Interviewer: The target is a DUF732 domain-containing protein from Mycobacteriaceae, possibly just one domain of it. Its site mixes greasy side chains with lysines, asparagines and an arginine, so a binder has to cover nonpolar surface without stranding polar groups.

The target sequence is MMVAAALVAIGGAAAPSAGADTITEMVENTFAEESPFWSYLYDNGYGYLDAKSVSNDGKIACVNRKAGVPPYQVTDLLVARGYTPVEAGGIITAEQAASESRAHPVC

The starting binder, a 73-residue minibinder, is MSEAERRRERLRRLRERFRRAREAGEGVDEEVMRSSPEELDDVVALIKETQPAAPVALGAEELLEALEAVLDA

The predicted pose of the binder on its target:
């Protein structure tokens, strides 16, 4: 029986289905470094954040950006969800970096 | 059926997914995480439709509220 039931593709802001708690754990165990979203967060000191939460909040950031919501509003949304302003800025920057990628868009 | 009617049916199915996730204790955020690229495009359109000039960001709970409002109108 394969414990690696993480058949979920690691693209954009997708997170593995089981076993990973933090971004560091996910990136080091799943080859998520091909995603600009995850590589930015890993490389810039956000590896302690919960991978599932950040995956979801990256997609929320993405859909709001595509709908024309200005970045400061998305920052406020993330802060209201419990991120520090620095953490919120990191997630938004990671989403913006990924938005330039055709292979690994967040949304 | 018109495009508007097809879209309304898609939104009804999305609302039911979000409601079921919340009822199950998984929360609406988890349903956004599971959404396909096509479903995320529907969410983008929902935000634009409900806030054509508003600068307010919608999180997952606000997205469910927006679905409720659009479908109840």
């Amino acid at each position: 029986m394969m414990v690696a039931a993480a058949l979920v593709a690691i693209g954009g802001a997708a997170a593995p289905s089981a076993g990973a708690d933090t971004i560091t754990e996910m990136v080091e165990n799943t080859f998520a470094e091909e995603s600009p979203f995850w590589s930015y967060l890993y490389d810039n000191g956000y590896g302690y954040l919960d991978a599932k939460s950040v995956s979801n909040d990256g997609k929320i950031a993405c859909v709001n950006r595509k709908a024309g919501v200005p970045p400061y509003q998305v920052t406020d949304l993330l802060v209201a969800r419990g991120y520090t302003p620095v953490e919120a800025g990191g997630i938004i920057t990671a989403e913006q970096a990924a938005s330039e990628s055709r292979a690994h868009p967040v949304c | 059926m018109s495009e508007a009617e097809r879209r309304r049916e898609r939104l009804r199915r999305l609302r039911e997914r979000f409601r079921r996730a919340r009822e199950a204790g998984e929360g609406v955020d988890e349903e956004v995480m599971r959404s396909s690229p096509e479903e995320l495009d529907d969410v983008v359109a929902l935000i634009k439709e409900t806030q054509p000039a508003a600068p307010v960001a919608l999180g997952a709970e606000e997205l469910l509220e927006a679905l409720e409002a659009v479908l109840d109108a």

How do they meet?

Designer: All structures and binding changes here are computed by a model, not measured. The binder's second helix lies against target Asn56 and Ile60, its third covers target Val63 and Ala67, and the following loop reaches target Asn64, Gln73 and Leu77. Substitutions are always in the binder, and each trial is compared with the parent, the best design so far.

Interviewer: Trial 1 changes valine 32 to asparagine, aspartate 41 to glutamate, proline 55 to tryptophan and leucine 58 to histidine. What do the originals touch?

Designer: Val32 rests on target Ile60, and Leu58's backbone hydrogen-bonds to target Asn64. Asp41 grazes target Lys66, and Pro55 the target loop around Pro70. Predicted binding is sharply reduced, with no reliable pose. A polar amide may suit isoleucine poorly, but any of the four could be responsible.

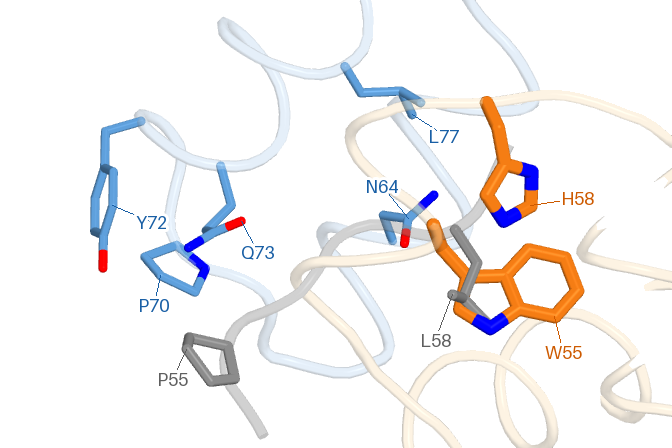
Proline 55 to tryptophan and leucine 58 to histidine, overlaid on the parent's pose near target Asn64, Pro70 and Gln73, with old side chains gray, new ones orange and target residues blue. Dashes in these pictures mark polar contacts in a single prediction; the text follows the consensus of the predictions, so the two can differ.

Interviewer: What about proline 55 to lysine alone?

Designer: That loop proline only brushes target Val69, Pro70 and Gln73. The variant is predicted to bind worse. Lys55 packs against target Pro70 and its backbone bonds to Gln73, while binder Asp29 gains a hydrogen bond to target Asn56. Binder Met33 loses its backbone bond to target Lys59, which may offset those gains.

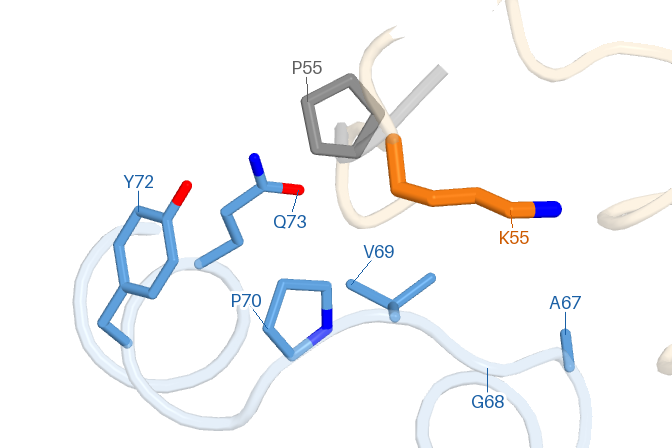
Proline 55 to lysine, beside target Val69, Pro70 and Gln73.

Interviewer: Trial 3 is alanine 60 to proline, in the fourth helix.

Designer: The alanine hardly reaches target Ile60. Predicted binding is improved, and this becomes the parent. Pro60 sits against target Ile60 and Arg81, binder Met33 gains contact with target Ile60 and Val63, and binder Pro55's backbone bonds to target Gln73. The ring probably adds nonpolar contact while steadying the helix's start.

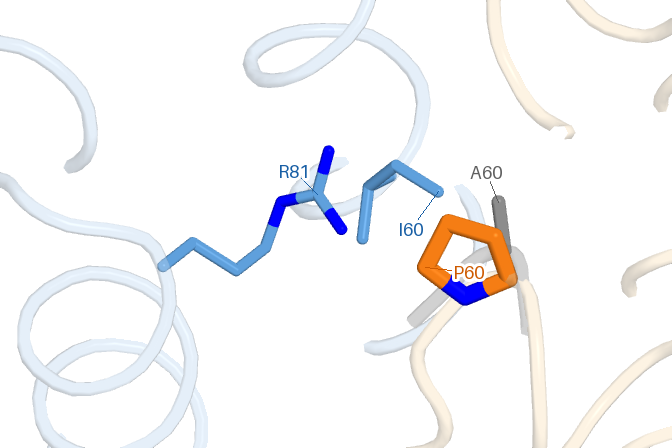
Alanine 60 to proline, with target Ile60 and Arg81.

Interviewer: Trial 4 combines methionine 33 to aspartate, proline 37 to phenylalanine, proline 55 to lysine and valine 56 to lysine.

Designer: Met33 lies on target Lys59, Ile60 and Val63, Pro37 has no lasting contact, and the backbones of Pro55 and Val56 bond to target Gln73. This variant is predicted to bind more tightly, so all four carry forward. Asp33 forms a salt bridge with target Lys59 and a hydrogen bond with Ser55. Phe37 reaches target Gly11, Pro105 and Cys107. Lys55 keeps the backbone bond, while Lys56 loses it. The charge pair and aromatic contact are plausible causes, though this trial cannot separate them.

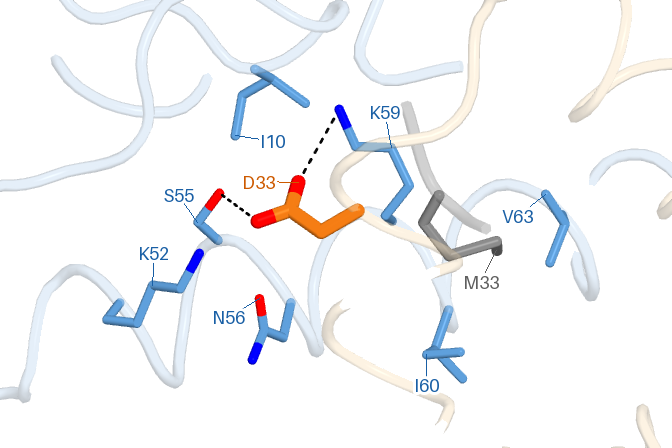
Methionine 33 to aspartate, near target Ser55, Asn56 and Lys59.

Interviewer: Trial 5 takes aspartate 29 to alanine, aspartate 33 to methionine and aspartate 41 to valine.

Designer: These acids pair with target Arg81, Lys59 and Lys66, respectively. Predicted binding falls steeply. Ala29 and Val41 make no lasting contact, while Met33 lies against target Asn56 and Lys59. Losing three salt bridges together is the likely cost.

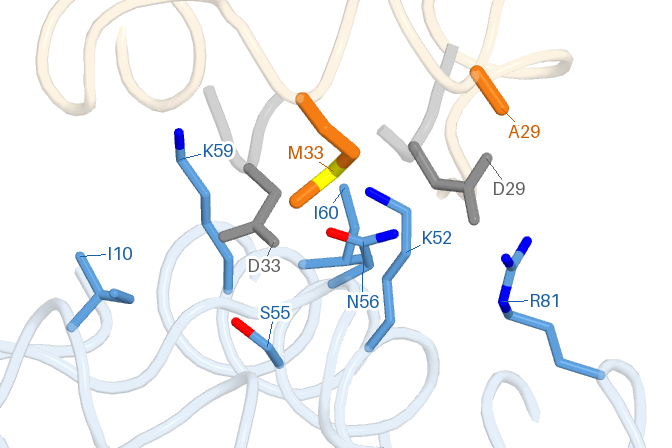
Aspartate 29 to alanine and aspartate 33 to methionine, near target Asn56, Lys59 and Arg81.

Interviewer: Trial 6 restores three starting residues: aspartate 33 to methionine, phenylalanine 37 to proline and proline 60 to alanine.

Designer: Asp33 holds target Ser55 and Lys59, Phe37 covers target Pro105 and Cys107, and Pro60 meets target Ile60 and Arg81. The variant is predicted to bind more weakly. Met33 makes backbone hydrogen bonds but no salt bridge, Pro37 has no steady partner, and Ala60 only skims target Ile60. These losses probably add up.

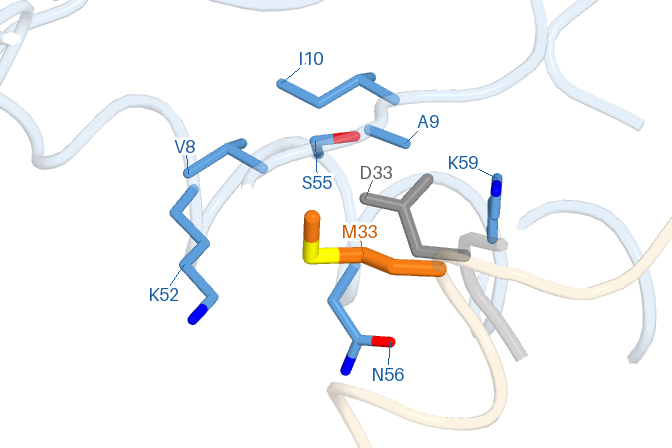
Aspartate 33 to methionine, with target Ser55, Asn56 and Lys59.

Interviewer: And glutamate 49 to arginine, in the third helix?

Designer: Glu49 has no steady target contact. Predicted binding is reduced. Arg49 has none either, although binder Asp33 stops packing against target Ser55. The contacts explain little, but added positive charge may be unwelcome opposite a lysine-rich site.

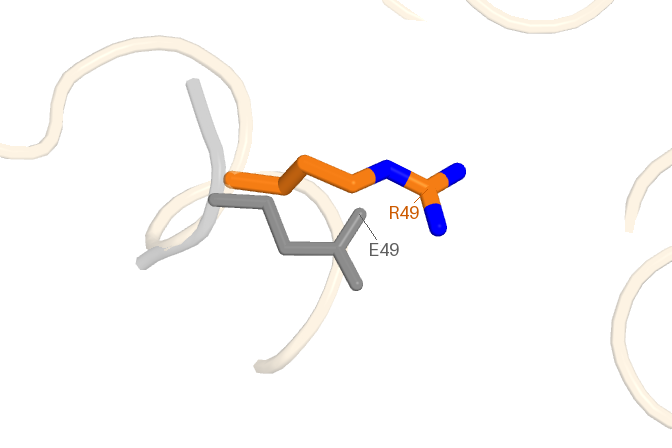
Glutamate 49 to arginine, with no target residue near enough to draw.

Interviewer: Trial 8 has aspartate 33 to threonine, phenylalanine 37 to leucine, aspartate 41 to serine and valine 44 to isoleucine.

Designer: The acids pair with target Lys59 and Lys66, Phe37 covers the patch around target Pro105, and Val44 touches target Val63, Lys66 and Ala67. It is predicted to bind much worse. Ile44 keeps its contacts and Thr33 hydrogen-bonds to target Asn56, but both salt bridges vanish and Leu37 reaches only target Cys107. Neutral hydroxyls and a smaller hydrophobe seem poor replacements.

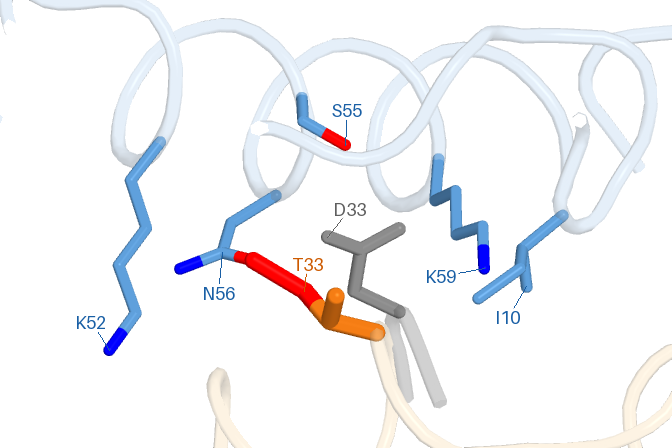
Aspartate 33 to threonine, near target Asn56 and Lys59.

Interviewer: What of aspartate 29 to glutamate, leucine 58 to phenylalanine and proline 60 to glutamate?

Designer: Asp29 engages target Asn56 and Arg81, Leu58's backbone bonds to target Asn64, and Pro60 rests on target Ile60 and Arg81. Predicted binding is greatly reduced, and no trustworthy pose emerges. Charge beside the target's isoleucine, or extra bulk in the loop, could be the trouble.

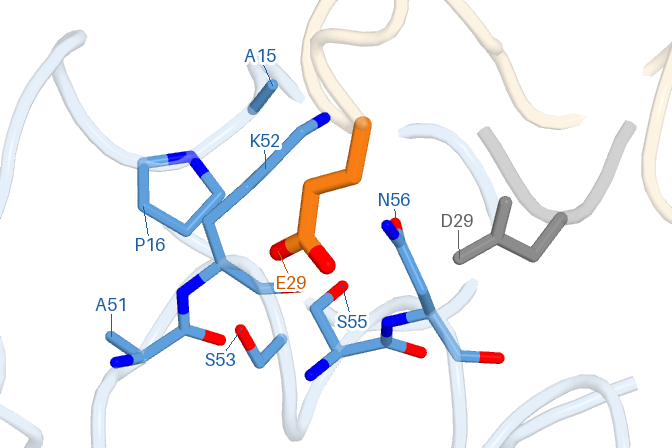
Aspartate 29 to glutamate, overlaid on the parent's pose near target Lys52, Ser55 and Asn56.

Interviewer: Trial 10 makes valine 32 to glutamate, lysine 55 to tyrosine, proline 60 to glutamate and leucine 63 to tyrosine.

Designer: Val32 and Pro60 both press on target Ile60, Leu63 grazes it, and Lys55's backbone bonds to target Gln73. The variant is predicted to bind far more weakly, without a dependable pose. Two carboxylates around a hydrophobic residue are a likely penalty, though the tyrosines may contribute.

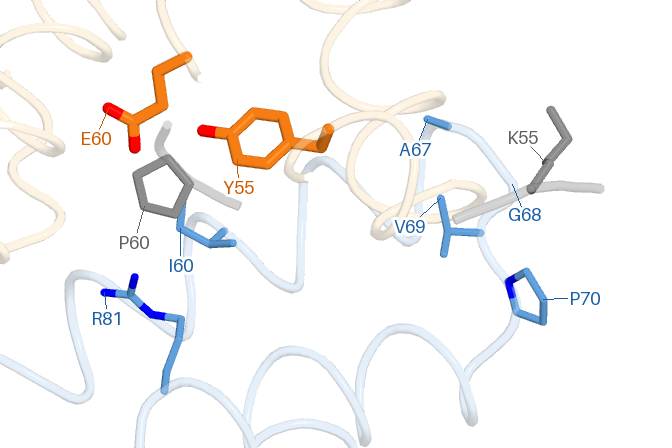
Lysine 55 to tyrosine and proline 60 to glutamate, overlaid on the parent's pose near target Ile60, Val69 and Arg81.

Interviewer: Trial 11 brings aspartate 33 to proline, isoleucine 47 to threonine, glutamine 51 to histidine and glycine 59 to phenylalanine.

Designer: Asp33 pairs with target Lys59, and Ile47 covers target Val63, Asn64 and Ala67. Gln51 and Gly59 lightly touch target Val69 and Leu77, respectively. Predicted binding drops a long way, leaving no credible pose. Proline removes a charge and may distort the helix, while threonine offers less nonpolar surface.

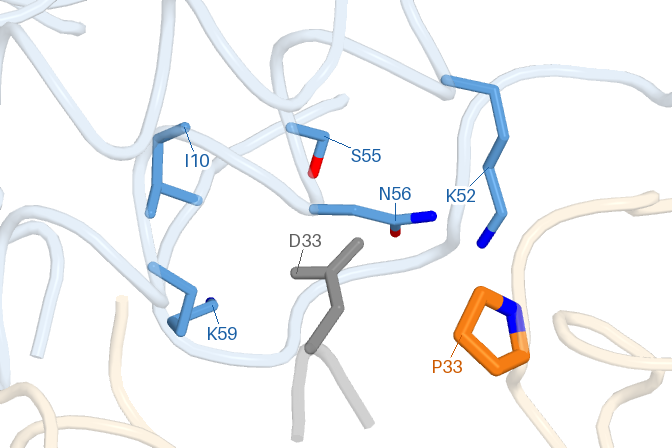
Aspartate 33 to proline, overlaid on the parent's pose near target Ser55 and Lys59.

Interviewer: What does aspartate 33 to methionine do by itself?

Designer: The aspartate touches target Ser55, Asn56 and Lys59, with a hydrogen bond and a salt bridge. The variant is predicted to bind worse. Met33 merely leans on target Ser55, and binder Phe37 loses target Pro105. This isolates position 33 and suggests that a short acid suits this polar spot better than a hydrophobe.

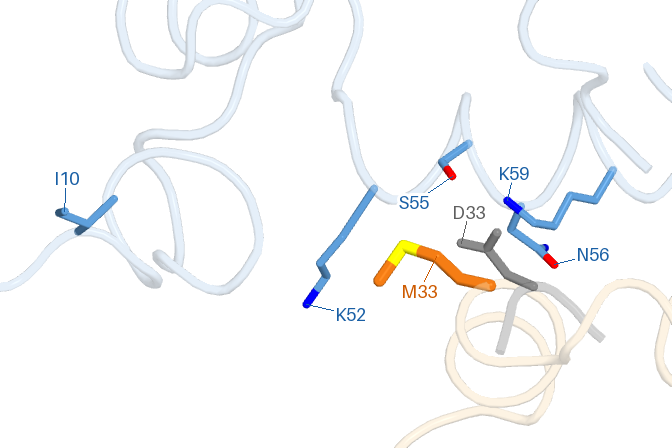
Aspartate 33 to methionine, beside target Ser55, Asn56 and Lys59.

Interviewer: Trial 13 joins glutamate 30 to tyrosine, valine 43 to alanine and lysine 48 to asparagine.

Designer: Glu30 forms a salt bridge with target Lys52, Val43 touches target Val63, and Lys48 touches target Ala67. Predicted binding is much reduced. Ala43 and Asn48 keep those partners, but Tyr30 lies against target Lys59 instead, and target Arg81 trades binder Asp29 for Glu61. The binder appears to shift, perhaps because it loses an anchoring charge pair.

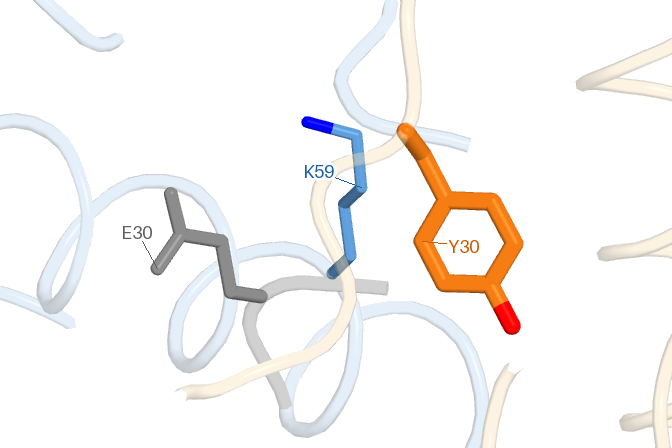
Glutamate 30 to tyrosine near target Lys59, with the parent overlaid on the new pose.

Interviewer: How about lysine 55 to valine?

Designer: Lys55 bonds to target Gln73 through its backbone. The variant is predicted to bind far worse, and its placement is uncertain. A backbone bond needs no particular side chain, so the contacts don't explain this. Valine's branching near the backbone might disturb a loop shape that both proline and lysine allow.

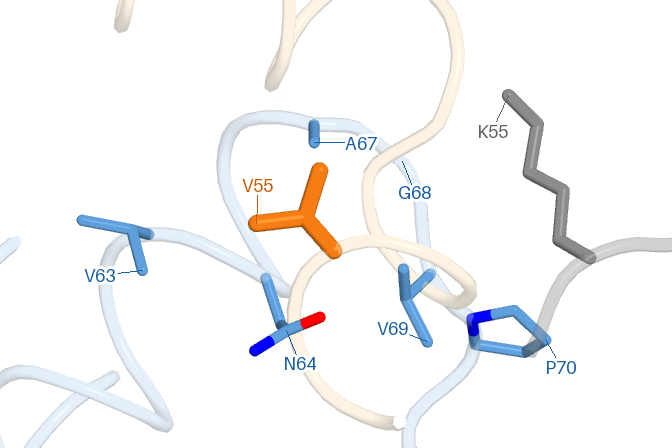
Lysine 55 to valine, overlaid on the parent's pose near target Ala67, Gly68 and Val69.

Interviewer: And glutamate 30 to aspartate?

Designer: Glu30 both packs against target Lys52 and pairs with its charge. Predicted binding is strongly reduced. Asp30 keeps the salt bridge but loses the packing. Glutamate's extra methylene and greater helix preference may matter, though the visible change is small for so large an effect.

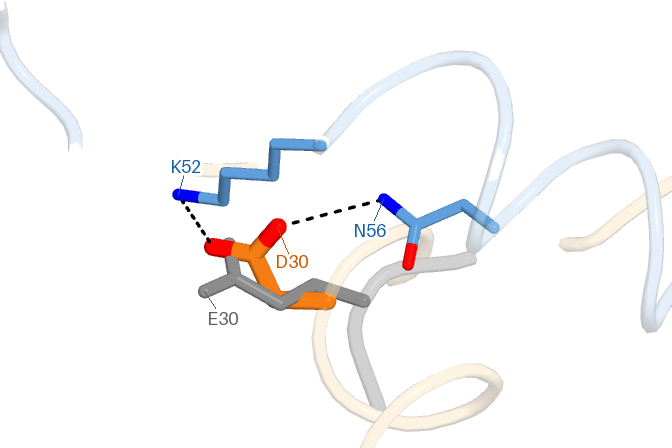
Glutamate 30 to aspartate, with target Lys52 and Asn56.

Interviewer: Trial 16 is aspartate 33 to glutamate, valine 43 to asparagine, lysine 56 to leucine and leucine 58 to aspartate.

Designer: Asp33 pairs with target Lys59, Val43 rests on target Val63, Lys56 brushes target Asn64, Val69 and Gln73, and Leu58's backbone bonds to target Asn64. It is predicted to bind much more weakly, with no convincing pose. Making positions 43 and 58 polar could spoil the packing, so this says little about glutamate at 33.

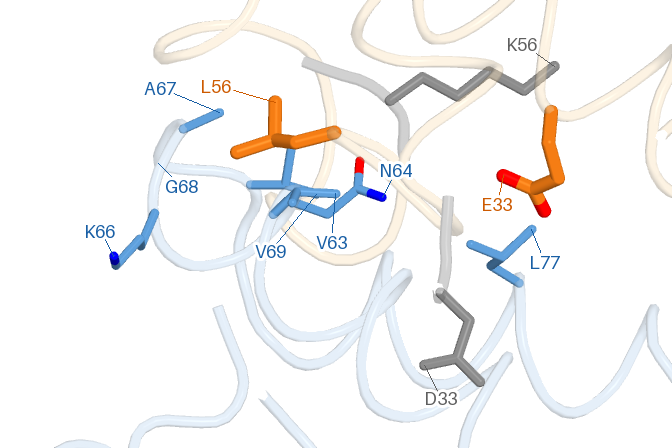
Aspartate 33 to glutamate and lysine 56 to leucine, overlaid on the parent's pose near target Val63, Asn64 and Val69.

Interviewer: Trial 17 changes leucine 46 to alanine, alanine 53 to glycine and alanine 54 to threonine.

Designer: None of these, one in the third helix and two in the loop, holds a target contact. Predicted binding is improved, making this the parent. Thr54 just reaches target Gln73, while the others still make no steady contact. Binder Lys55 now packs against target Ala67, and binder Asp33 bonds to target Asn56's backbone. The loop may settle more comfortably, but no single substitution can be credited.

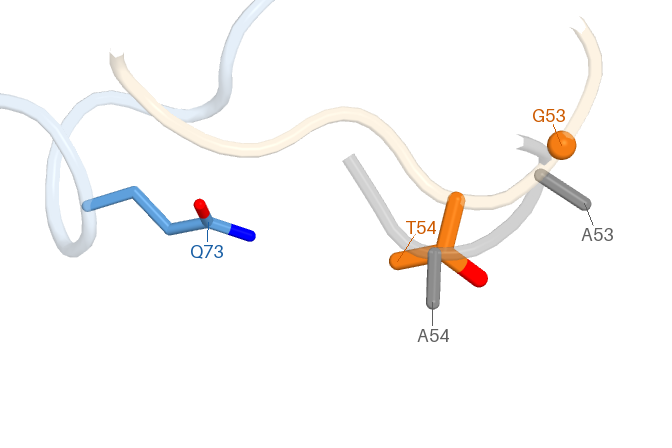
Alanine 53 to glycine and alanine 54 to threonine, near target Gln73.

Interviewer: Trial 18 has lysine 56 to tryptophan, leucine 58 to alanine, proline 60 to tyrosine and leucine 63 to valine.

Designer: Lys56 skims target Asn64, Val69 and Gln73, and Leu58's backbone bonds to target Asn64. Pro60 meets target Ile60 and Arg81, and Leu63 grazes target Ile60 and Val63. Predicted binding is severely reduced, with no secure pose. Large rings may crowd the interface while the shortened leucines leave gaps.

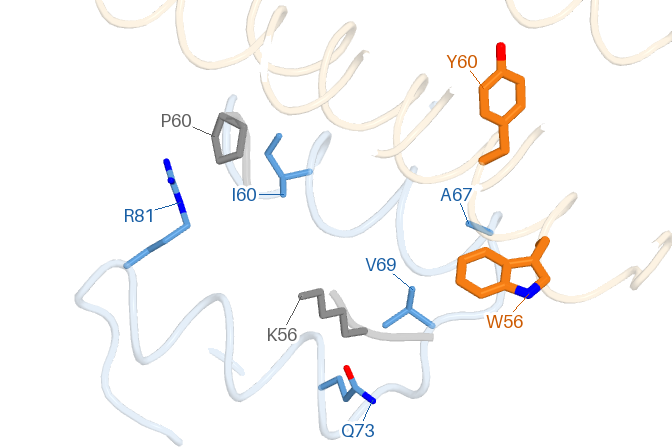
Lysine 56 to tryptophan and proline 60 to tyrosine, overlaid on the parent's pose near target Ile60, Gln73 and Arg81.

Interviewer: Which design comes out best?

Designer: The one from trial 17, which also carries the substitutions of trials 3 and 4. It is predicted to bind far better than the start, with a confidently modelled interface.

Its sequence is MSEAERRRERLRRLRERFRRAREAGEGVDEEVDRSSFEELDDVVAAIKETQPGTKKALGPEELLEALEAVLDA

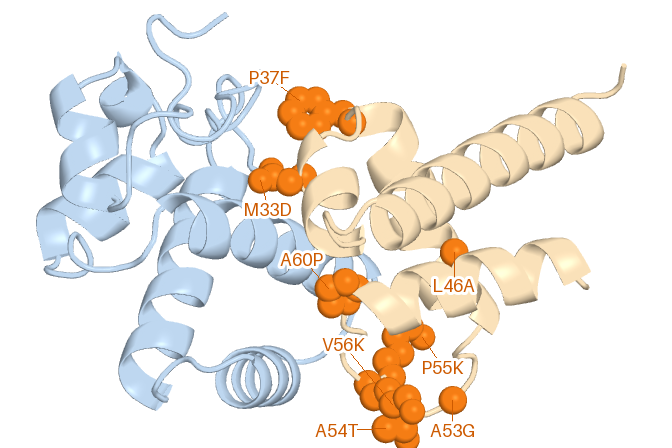
The final complex, with the target pale blue, the binder pale orange and side chains that differ from the start as orange spheres.

Interviewer: So what does this target want from a binder?

Designer: The predictions favor a nonpolar center edged with acids. Binder Asp29, Glu30, Asp33 and Asp41 pair with target Arg81, Lys52, Lys59 and Lys66, respectively. Single substitutions support glutamate at 30 and aspartate at 33, while the other two were changed only in groups.

In the center, binder Val32 and Pro60 cover target Ile60, with proline favored over alanine. Binder Leu40, Val43, Val44 and Ile47 surround target Val63, and Phe37 extends to target Pro105 and Cys107. The binder's loop uses the backbones of Lys55, Ala57 and Leu58 to bond to target Gln73 and Asn64.

The predictions disfavor removing those acids, shortening Glu30, or placing arginine at 49 or valine at 55. Polar groups against target Ile60 or Val63, new aromatics at binder positions 55 to 60 and replacements for Leu58 also look risky, though that evidence comes only from combined substitutions.